# Designing a minibinder against the methyltransferase RsmD

The target is RsmD, the 16S rRNA (guanine(966)-N(2))-methyltransferase, from Spirochaetota; the sequence may cover just one domain. The binder has 68 residues.

Target sequence: MKDGIKIIGGKYKGRVILVPETRLRPTISMVKEAVFDIIGDKISGSSVLDLFAGSGNYGIEALSRGAYLADFVDSNKKACRVIRQNLLNINEKGNVFSLDFRNFLRRWDFQYDYIFASPPYFLGFEDEILRYIYQYNRLKKGGTLFFQIYKKVDPDLSKFNILDCRRYGITKLYLLEIKL

Starting binder: MSDKKRLLKVSLTIEADASDEVADAALRILKDMRGHPRVTEAQLRAFDRALSPINGQGISYELEARDD

Backbone model:
Amino acid sequence: MKDGIKIIGGKYKGRVILVPETRLRPTISMVKEAVFDIIGDKISGSSVLDLFAGSGNYGIEALSRGAYLADFVDSNKKACRVIRQNLLNINEKGNVFSLDFRNFLRRWDFQYDYIFASPPYFLGFEDEILRYIYQYNRLKKGGTLFFQIYKKVDPDLSKFNILDCRRYGITKLYLLEIKL
Amino acid sequence: MSDKKRLLKVSLTIEADASDEVADAALRILKDMRGHPRVTEAQLRAFDRALSPINGQGISYELEARDD
């Protein structure tokens, strides 16, 4: 039986999100709670991207709290099947892209109010993620990128304003907006 | 009223094994749908007709129009 994560707020509060067997991390609920406390009521009517979606935890929470749409990206097709099952289980609509993040960000011409990006640790994707989001203009002016990375990585933030930076164990969470 | 617009809700999945041609077609149609966050019944049917030829070729979809 797969372990699950609870939806913390909104219309699906208390429902359980299935997590792919190897994707559950101890701090994920604490970080999610903090993220959505920060966004507050601004989530209502927003467009969101869950870029390394895994179970769809962030995007589904956003939908529960009133986001207008959520797009989910994960290159692992088993993770994408879990996202689709989670959306079906709560009767919610969302778009699921079983694509590499570079391929998705280059091809999909759309801007988001909120982007959640939690890349796998130690693969060195951090600068490339930031570059693709900036280069392809995927974050709305005034939108926020919630960038959750390994604490010892110091990415190139030169194109972003740092709104906040928080530590949760081995995880560092940046809140970023486009500098321009 | 036959011209009434309702909120368009989209569920589109693009699988890793979809050809580039099919994936690009799906994304183009999704972009068009995002330009119409509210749709008439005729517009909804037009989007369904645009997607149906590529359904099952590494993509799947569901369209819904909701009252606010």

The site includes a target strand running through N95, V96, F97 and S98, the nearby aromatic residues Y68, W108 and F110, and charged residues such as D71, R84, K93, R107 and D109. The binder meets it mainly with its first strand and first helix.

Every structure and binding verdict here comes from computation, not measurement. Each round alters the running best, initially the starting binder.

## Round 1: A23L and D24E

In the binder's helix, A23 grazes target R107, while D24 forms a salt bridge with it. Is A23L with D24E a predicted upgrade over the running best for binding?

Prediction: No, it's a large downgrade. The variant cannot be placed reliably on the target. Longer side chains may crowd R107, but neither substitution is tested alone.

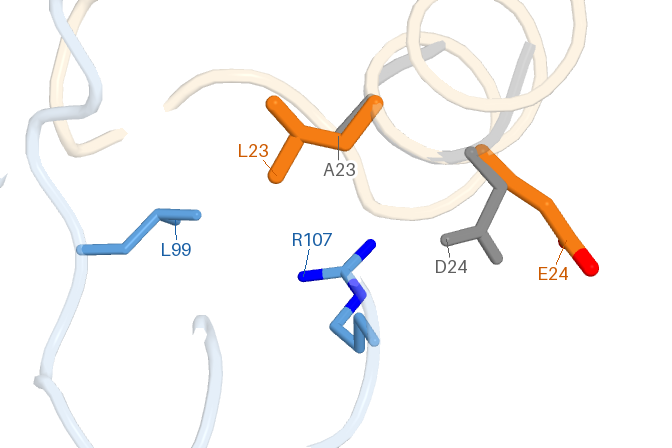
A23L and D24E overlaid on the earlier pose near target L99 and R107, with old side chains gray, new ones orange and target residues blue. Each close-up shows one of several predicted models, with close polar atoms joined by dashes; a bond that most other predictions lack is treated as absent in the text.

## Round 2: L30I and K31E

Binder helix residue L30 rests against target N95, F97 and W108; its neighbor K31 touches target W108 and pairs with D109. True or false: the L30I, K31E variant is predicted to bind less tightly than the running best.

Prediction: True, much less tightly. I30 only brushes N95 and W108, E31 puts negative charge beside D109, and binder L7 and K9 lose contact with target Y68. Looser packing and repulsion probably both contribute.

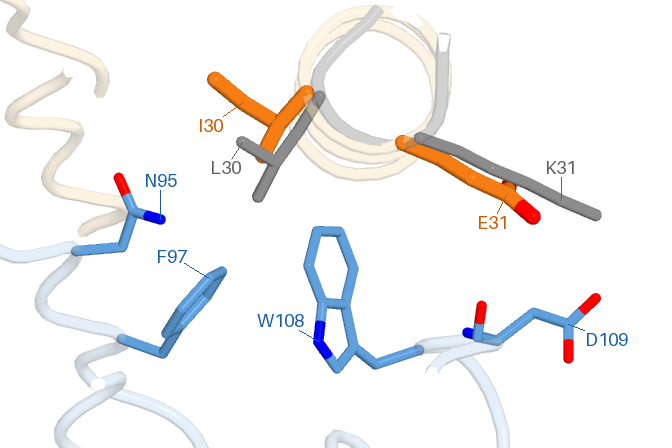
L30I and K31E with target N95, F97, W108 and D109.

## Round 3: S11N and L27F

On the binder's strand, S11 touches target K93 and hydrogen-bonds to the G94 backbone. In its helix, L27 lies against target F97 and W108. How does modelled binding shift, if at all, with S11N and L27F?

Prediction: It shifts upward, and both substitutions are carried forward. N11 keeps the K93 contact and hydrogen-bonds to target R84, while F27 spans target F97, L99, F104, R107 and W108. Binder T13 also gains contact with target V96. The larger ring plausibly fills this mostly hydrophobic patch better, though either substitution could supply the gain.

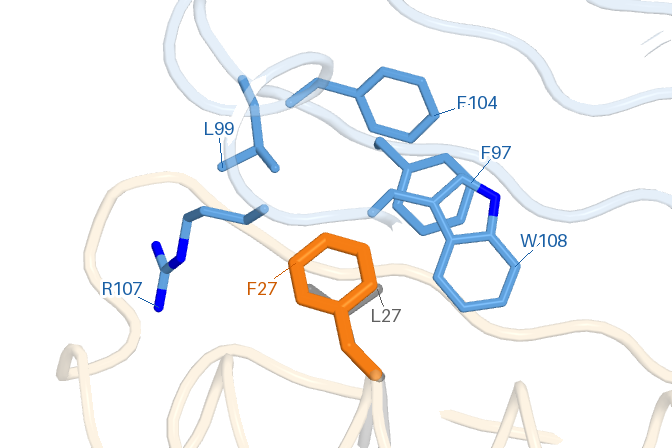
L27F with target F97, L99, F104, R107 and W108.

## Round 4: L12A and D20T

Binder strand residue L12 hydrogen-bonds through its backbone to target N95 and V96. Binder helix residue D20 holds target R107 by a backbone hydrogen bond and a salt bridge. Are L12A and D20T expected to increase affinity?

Prediction: No; a decrease is expected. The backbone bonds survive, but the salt bridge goes and binder F27 loses target F104. The cost may come from the missing charge, the smaller strand side chain, or both.

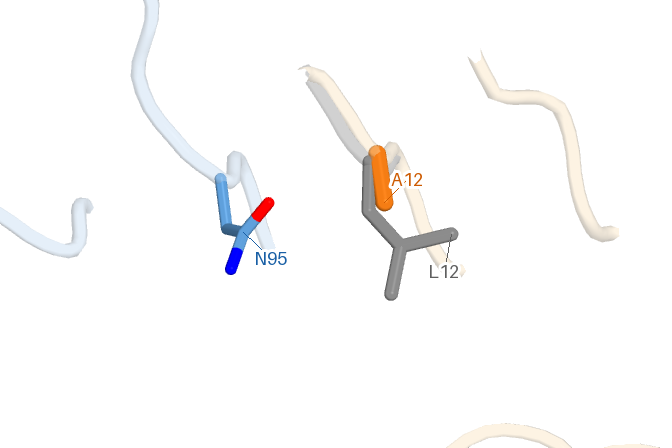
L12A beside target N95.

## Round 5: R34P

From the binder's helix, R34 lies against target L69, W108 and F110 and forms a salt bridge with D71. Would the R34P variant be expected to bind less well than the running best?

Prediction: Yes, far less well, and no dependable arrangement of the complex emerges. Proline lacks arginine's reach and charge, and it may also distort the helix.

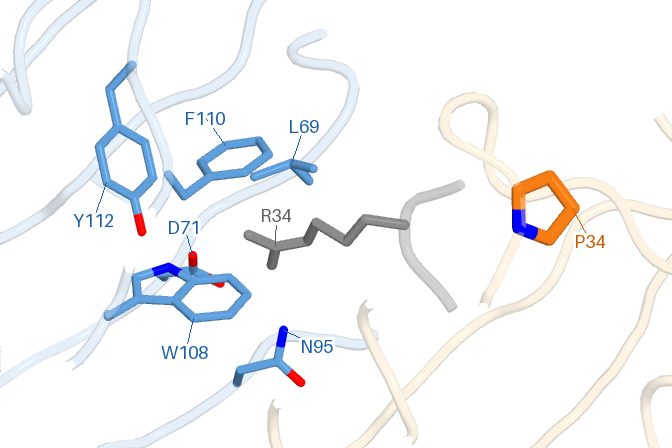
R34P overlaid on the earlier pose, near target L69, D71, W108 and F110.

## Round 6: N11E

Binder N11 hydrogen-bonds to target R84 and touches K93. Following N11E, how does predicted binding compare with the running best?

Prediction: It is worse. E11 loses the R84 bond and only skims target E92, K93, G94 and N95. Nearby positive residues do not guarantee a salt bridge: glutamate may be too long here, or repelled by E92.

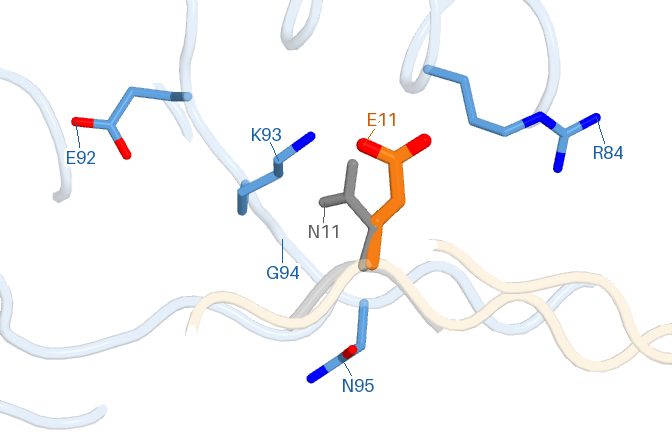
N11E with target R84, E92, K93, G94 and N95.

## Round 7: R34E and R66K

Binder R34 pairs with target D71. R66, on the binder's second strand, hydrogen-bonds to the target's N91 backbone and sits near the likewise positive K93. Is R34E with R66K a predicted upgrade for binding?

Prediction: No, it's a steep downgrade, with the binder's position left uncertain. Placing an acid opposite D71 is the likely problem, although a cost from R66K cannot be excluded.

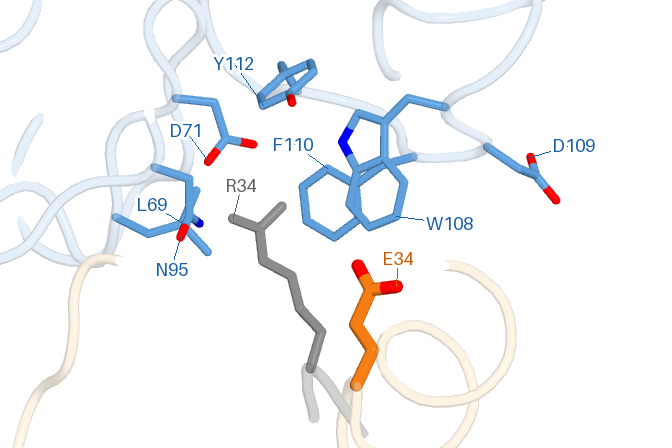
R34E overlaid on the earlier pose, near target L69, D71, W108, D109 and F110.

## Round 8: V10T

Binder strand residue V10 makes only glancing contact with target K93, G94 and N95. True or false: the V10T variant is predicted to bind less tightly than the running best.

Prediction: False; it is predicted to bind more tightly, and V10T is kept. T10 hydrogen-bonds to N95, and its backbone pairs with that of G94. Threonine retains valine's strand-friendly branching while adding a hydroxyl, which probably suits this polar spot.

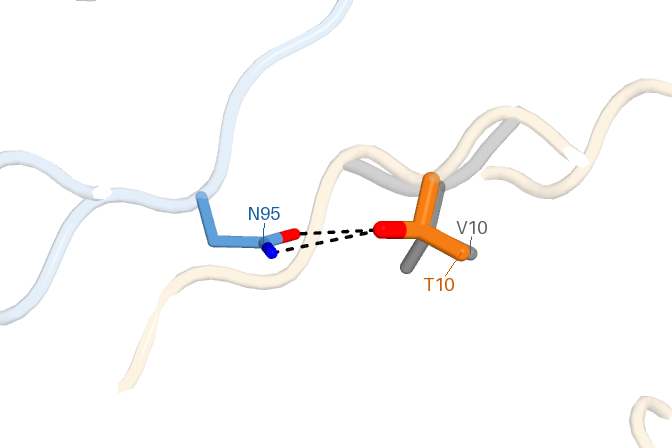
V10T beside target N95.

## Round 9: L12R and E64D

Binder L12 now leans on target N95 as well as making its backbone bonds. E64, on the binder's second strand, forms a salt bridge with target K93. Can you tell how computed binding shifts with L12R and E64D?

Prediction: It shifts sharply downward, and no trustworthy placement is found. Arginine may disturb the strand pairing, and the shorter aspartate may struggle to reach K93; their effects cannot be separated.

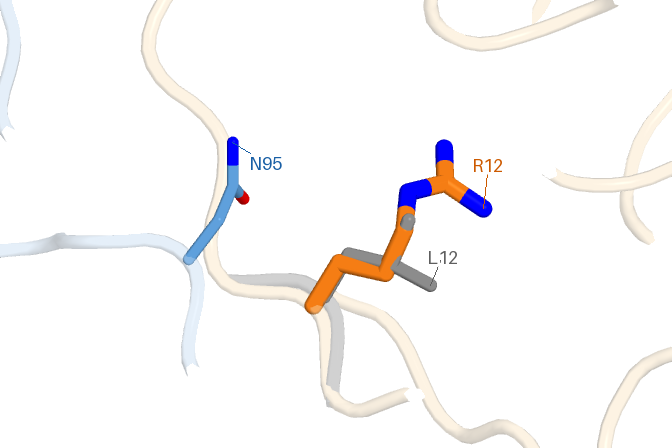
L12R beside target N95.

## Round 10: F27L and R34Y

Binder F27 covers the target patch around F97 and W108, while binder R34 meets target L69, D71, W108 and F110. Are F27L and R34Y expected to increase affinity?

Prediction: No; a decrease is expected. L27 falls short of target L99 and F104. Y34 keeps the packing and hydrogen-bonds to target D71 and N95, but forms no salt bridge. The new bonds apparently fail to offset the lost ring at 27 and charge at 34.

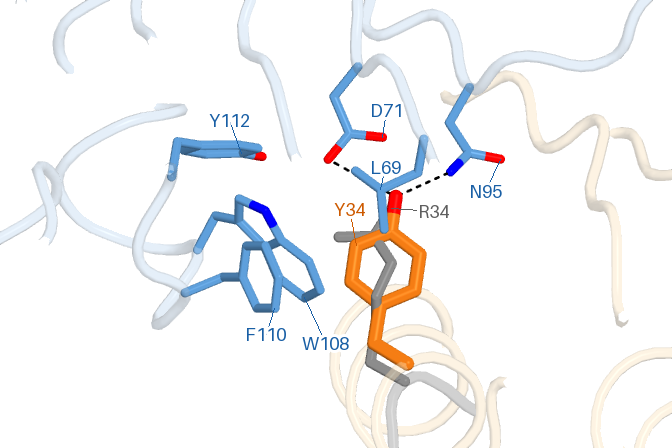
R34Y with target L69, D71, N95, W108 and F110.

## Round 11: A16S and R34F

Binder loop residue A16 pairs backbone to backbone with target S98, and binder R34 again holds target D71. Would the A16S, R34F variant be expected to bind less well than the running best?

Prediction: Yes, much less well. S16 keeps the backbone bond. F34 sits against target L69, D71, W108 and F110 but offers the acid no polar partner. That seems the likelier cause, though A16S is not tested separately.

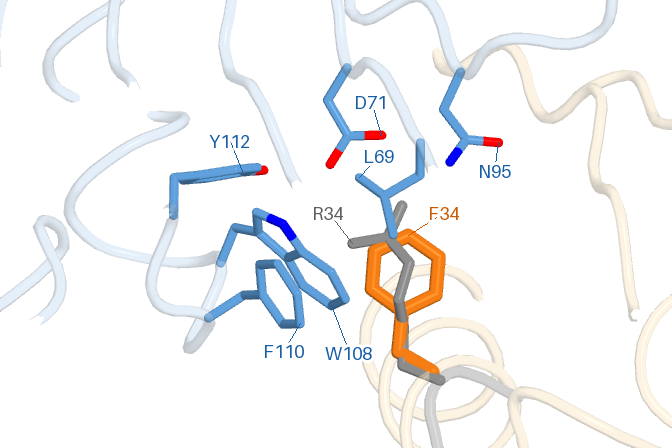
R34F with target L69, D71, W108 and F110.

## Round 12: D24N

Binder D24 forms a salt bridge with target R107. Following D24N, how does modelled binding compare with the running best?

Prediction: It is comparable, and D24 stays. N24 hydrogen-bonds to R107. A neutral group of similar size seems sufficient, perhaps because binder D20 still supplies a negative charge nearby.

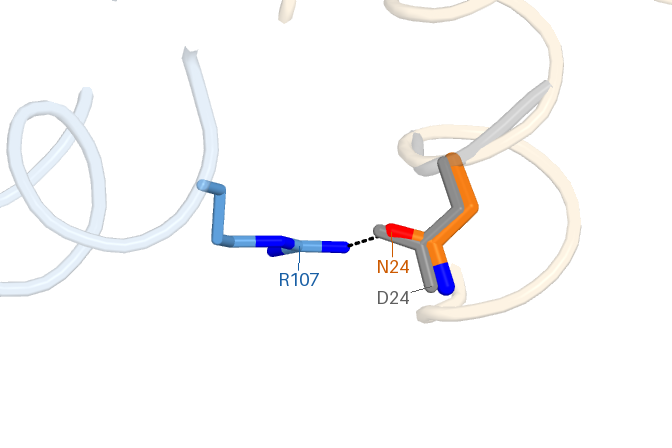
D24N beside target R107.

## Round 13: E15F and L30K

Binder loop residue E15 now lightly touches target K77, S98 and L99, while binder L30 rests on target F97 and W108. Is E15F with L30K a predicted upgrade for binding?

Prediction: No, it's a major downgrade, with no reliable model of the complex. Burying lysine's charge against the aromatic patch could be costly, and phenylalanine may fit the loop poorly.

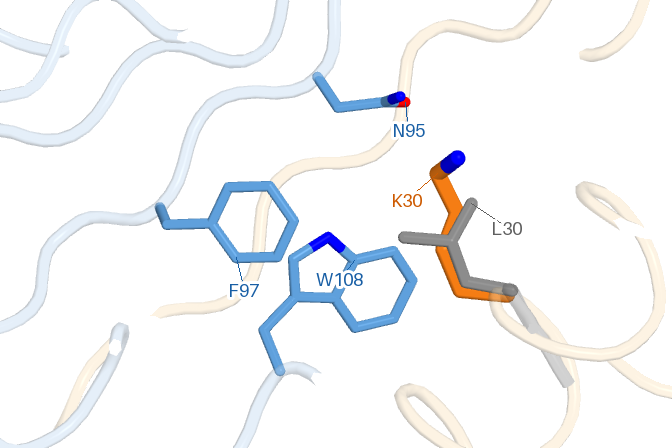
L30K with target N95, F97 and W108.

## Round 14: L12D and L30I

Binder L12 runs alongside target N95 and V96, and binder L30 contacts target F97 and W108. True or false: the L12D, L30I variant is predicted to bind less tightly than the running best.

Prediction: True, far less tightly, and its position on the target is unresolved. Aspartate generally suits strands poorly, and isoleucine suits helices less well than leucine, so either substitution might be responsible.

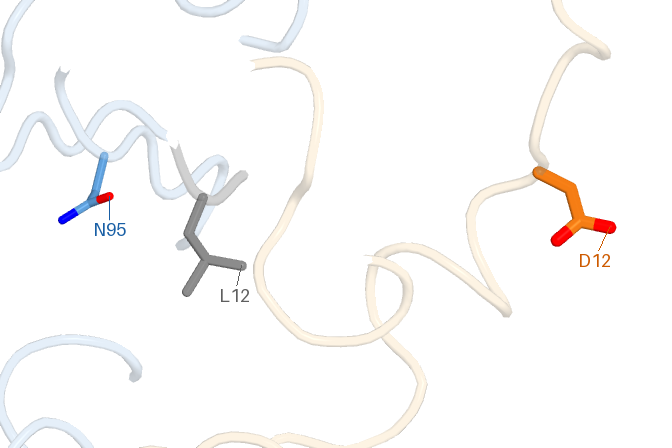
L12D overlaid on the earlier pose, beside target N95.

## Round 15: A23I

The small binder helix residue A23 scarcely reaches target R107. How does predicted binding shift, if at all, with A23I?

Prediction: It shifts upward, and A23I joins the running best. I23 presses against R107 and binder L12 gains contact with target F97, though binder A16 loses its backbone bond to target S98. Added nonpolar contact probably helps. The loss in round 1 therefore seems to reflect leucine's shape or the accompanying D24E, rather than bulk at 23 alone.

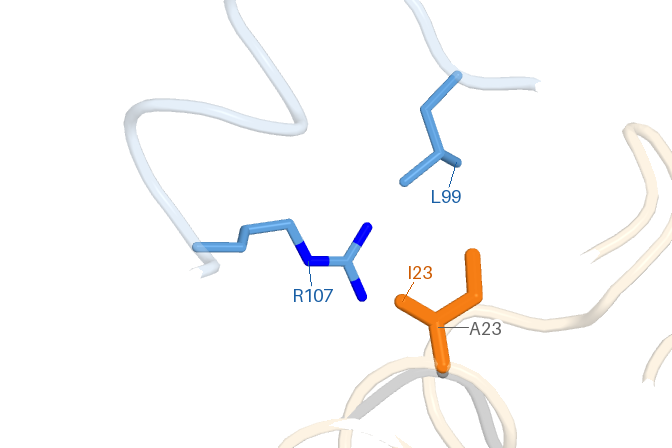
A23I with target L99 and R107.

## Round 16: D20N

Binder D20 engages target R107 through both its backbone and its charge. Is D20N expected to increase affinity?

Prediction: No; essentially no change is expected, and D20 stays. N20 keeps the backbone bond and replaces the salt bridge with a hydrogen bond. That appears adequate while binder D24 remains charged.

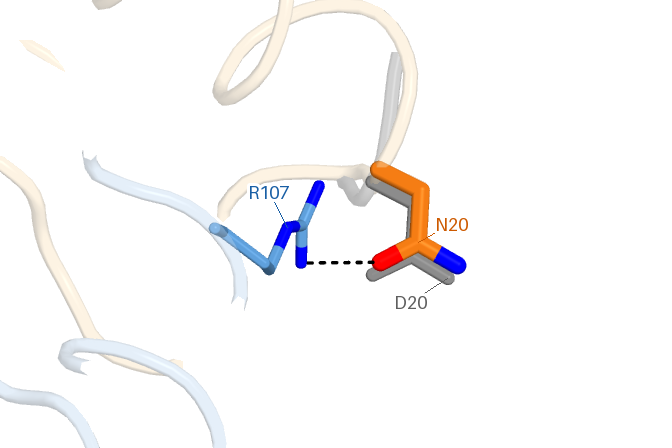
D20N beside target R107.

## Round 17: L12I

Binder L12 touches target N95 and F97 and makes backbone bonds to N95 and V96. Would the L12I variant be expected to bind less well than the running best?

Prediction: No, about as well, and L12 stays. I12 loses the F97 contact but keeps the others, suggesting that a hydrophobic side chain of similar size is enough.

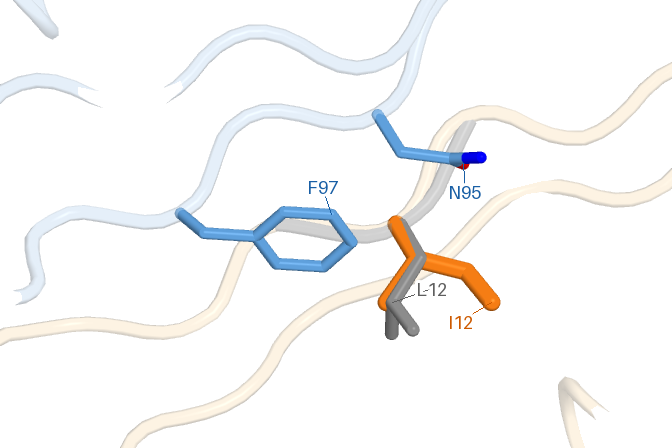
L12I with target N95 and F97.

## Round 18: K9R and L12A

Binder strand residue K9 hydrogen-bonds to the target's Y68 backbone, forms a salt bridge with E92 and touches K93. Binder L12 lies against target N95 and F97. Following K9R and L12A, how does predicted binding compare with the running best?

Prediction: It is far worse. R9 keeps E92 and K93 but loses Y68, as do binder L7 and L8, and binder T10 loses its bond to N95. A12 gives up leucine's packing. New backbone bonds, from A12 to target R84 and binder A16 to target S98, apparently do not compensate. The strand may sit differently, through either substitution or both.

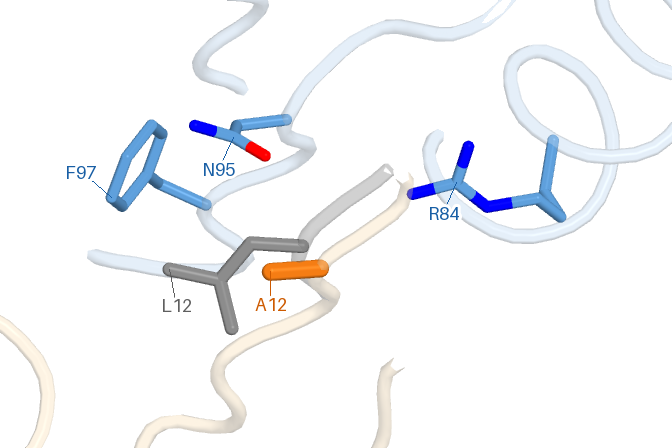
L12A with target R84, N95 and F97.

## The final design and what this target wants

The best design comes from round 15 and carries V10T, S11N, A23I and L27F. Its predicted binding is far better than the starting binder's, and its interface is modelled with confidence.

Final binder: MSDKKRLLKTNLTIEADASDEVIDAAFRILKDMRGHPRVTEAQLRAFDRALSPINGQGISYELEARDD

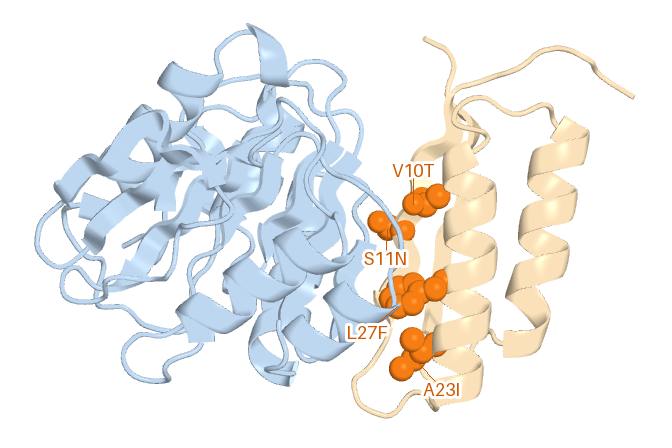
The whole final complex, with the target pale blue, the binder pale orange and side chains that differ from the start as orange spheres.

The predictions favor a binder strand whose positions 12 and 14 pair with the backbone of target V96 and S98. Along it, they favor threonine at 10 for target N95, asparagine over glutamate at 11 for target R84, and leucine or isoleucine at 12. Alanine and charged residues at 12 fare poorly, though always alongside another substitution.

On the binder's helix, they favor isoleucine at 23 against target R107, phenylalanine at 27 across the F97 and W108 patch, leucine at 30 against W108, and lysine at 31 near D109. Support for the last three comes only from paired substitutions. Binder positions 20 and 24 each accept aspartate or asparagine as a partner for R107, but neutralizing both is untested.

At binder position 34, the predictions favor arginine, which combines packing against target L69, W108 and F110 with a salt bridge to D71. They argue against proline there and, less directly, against acidic or aromatic replacements.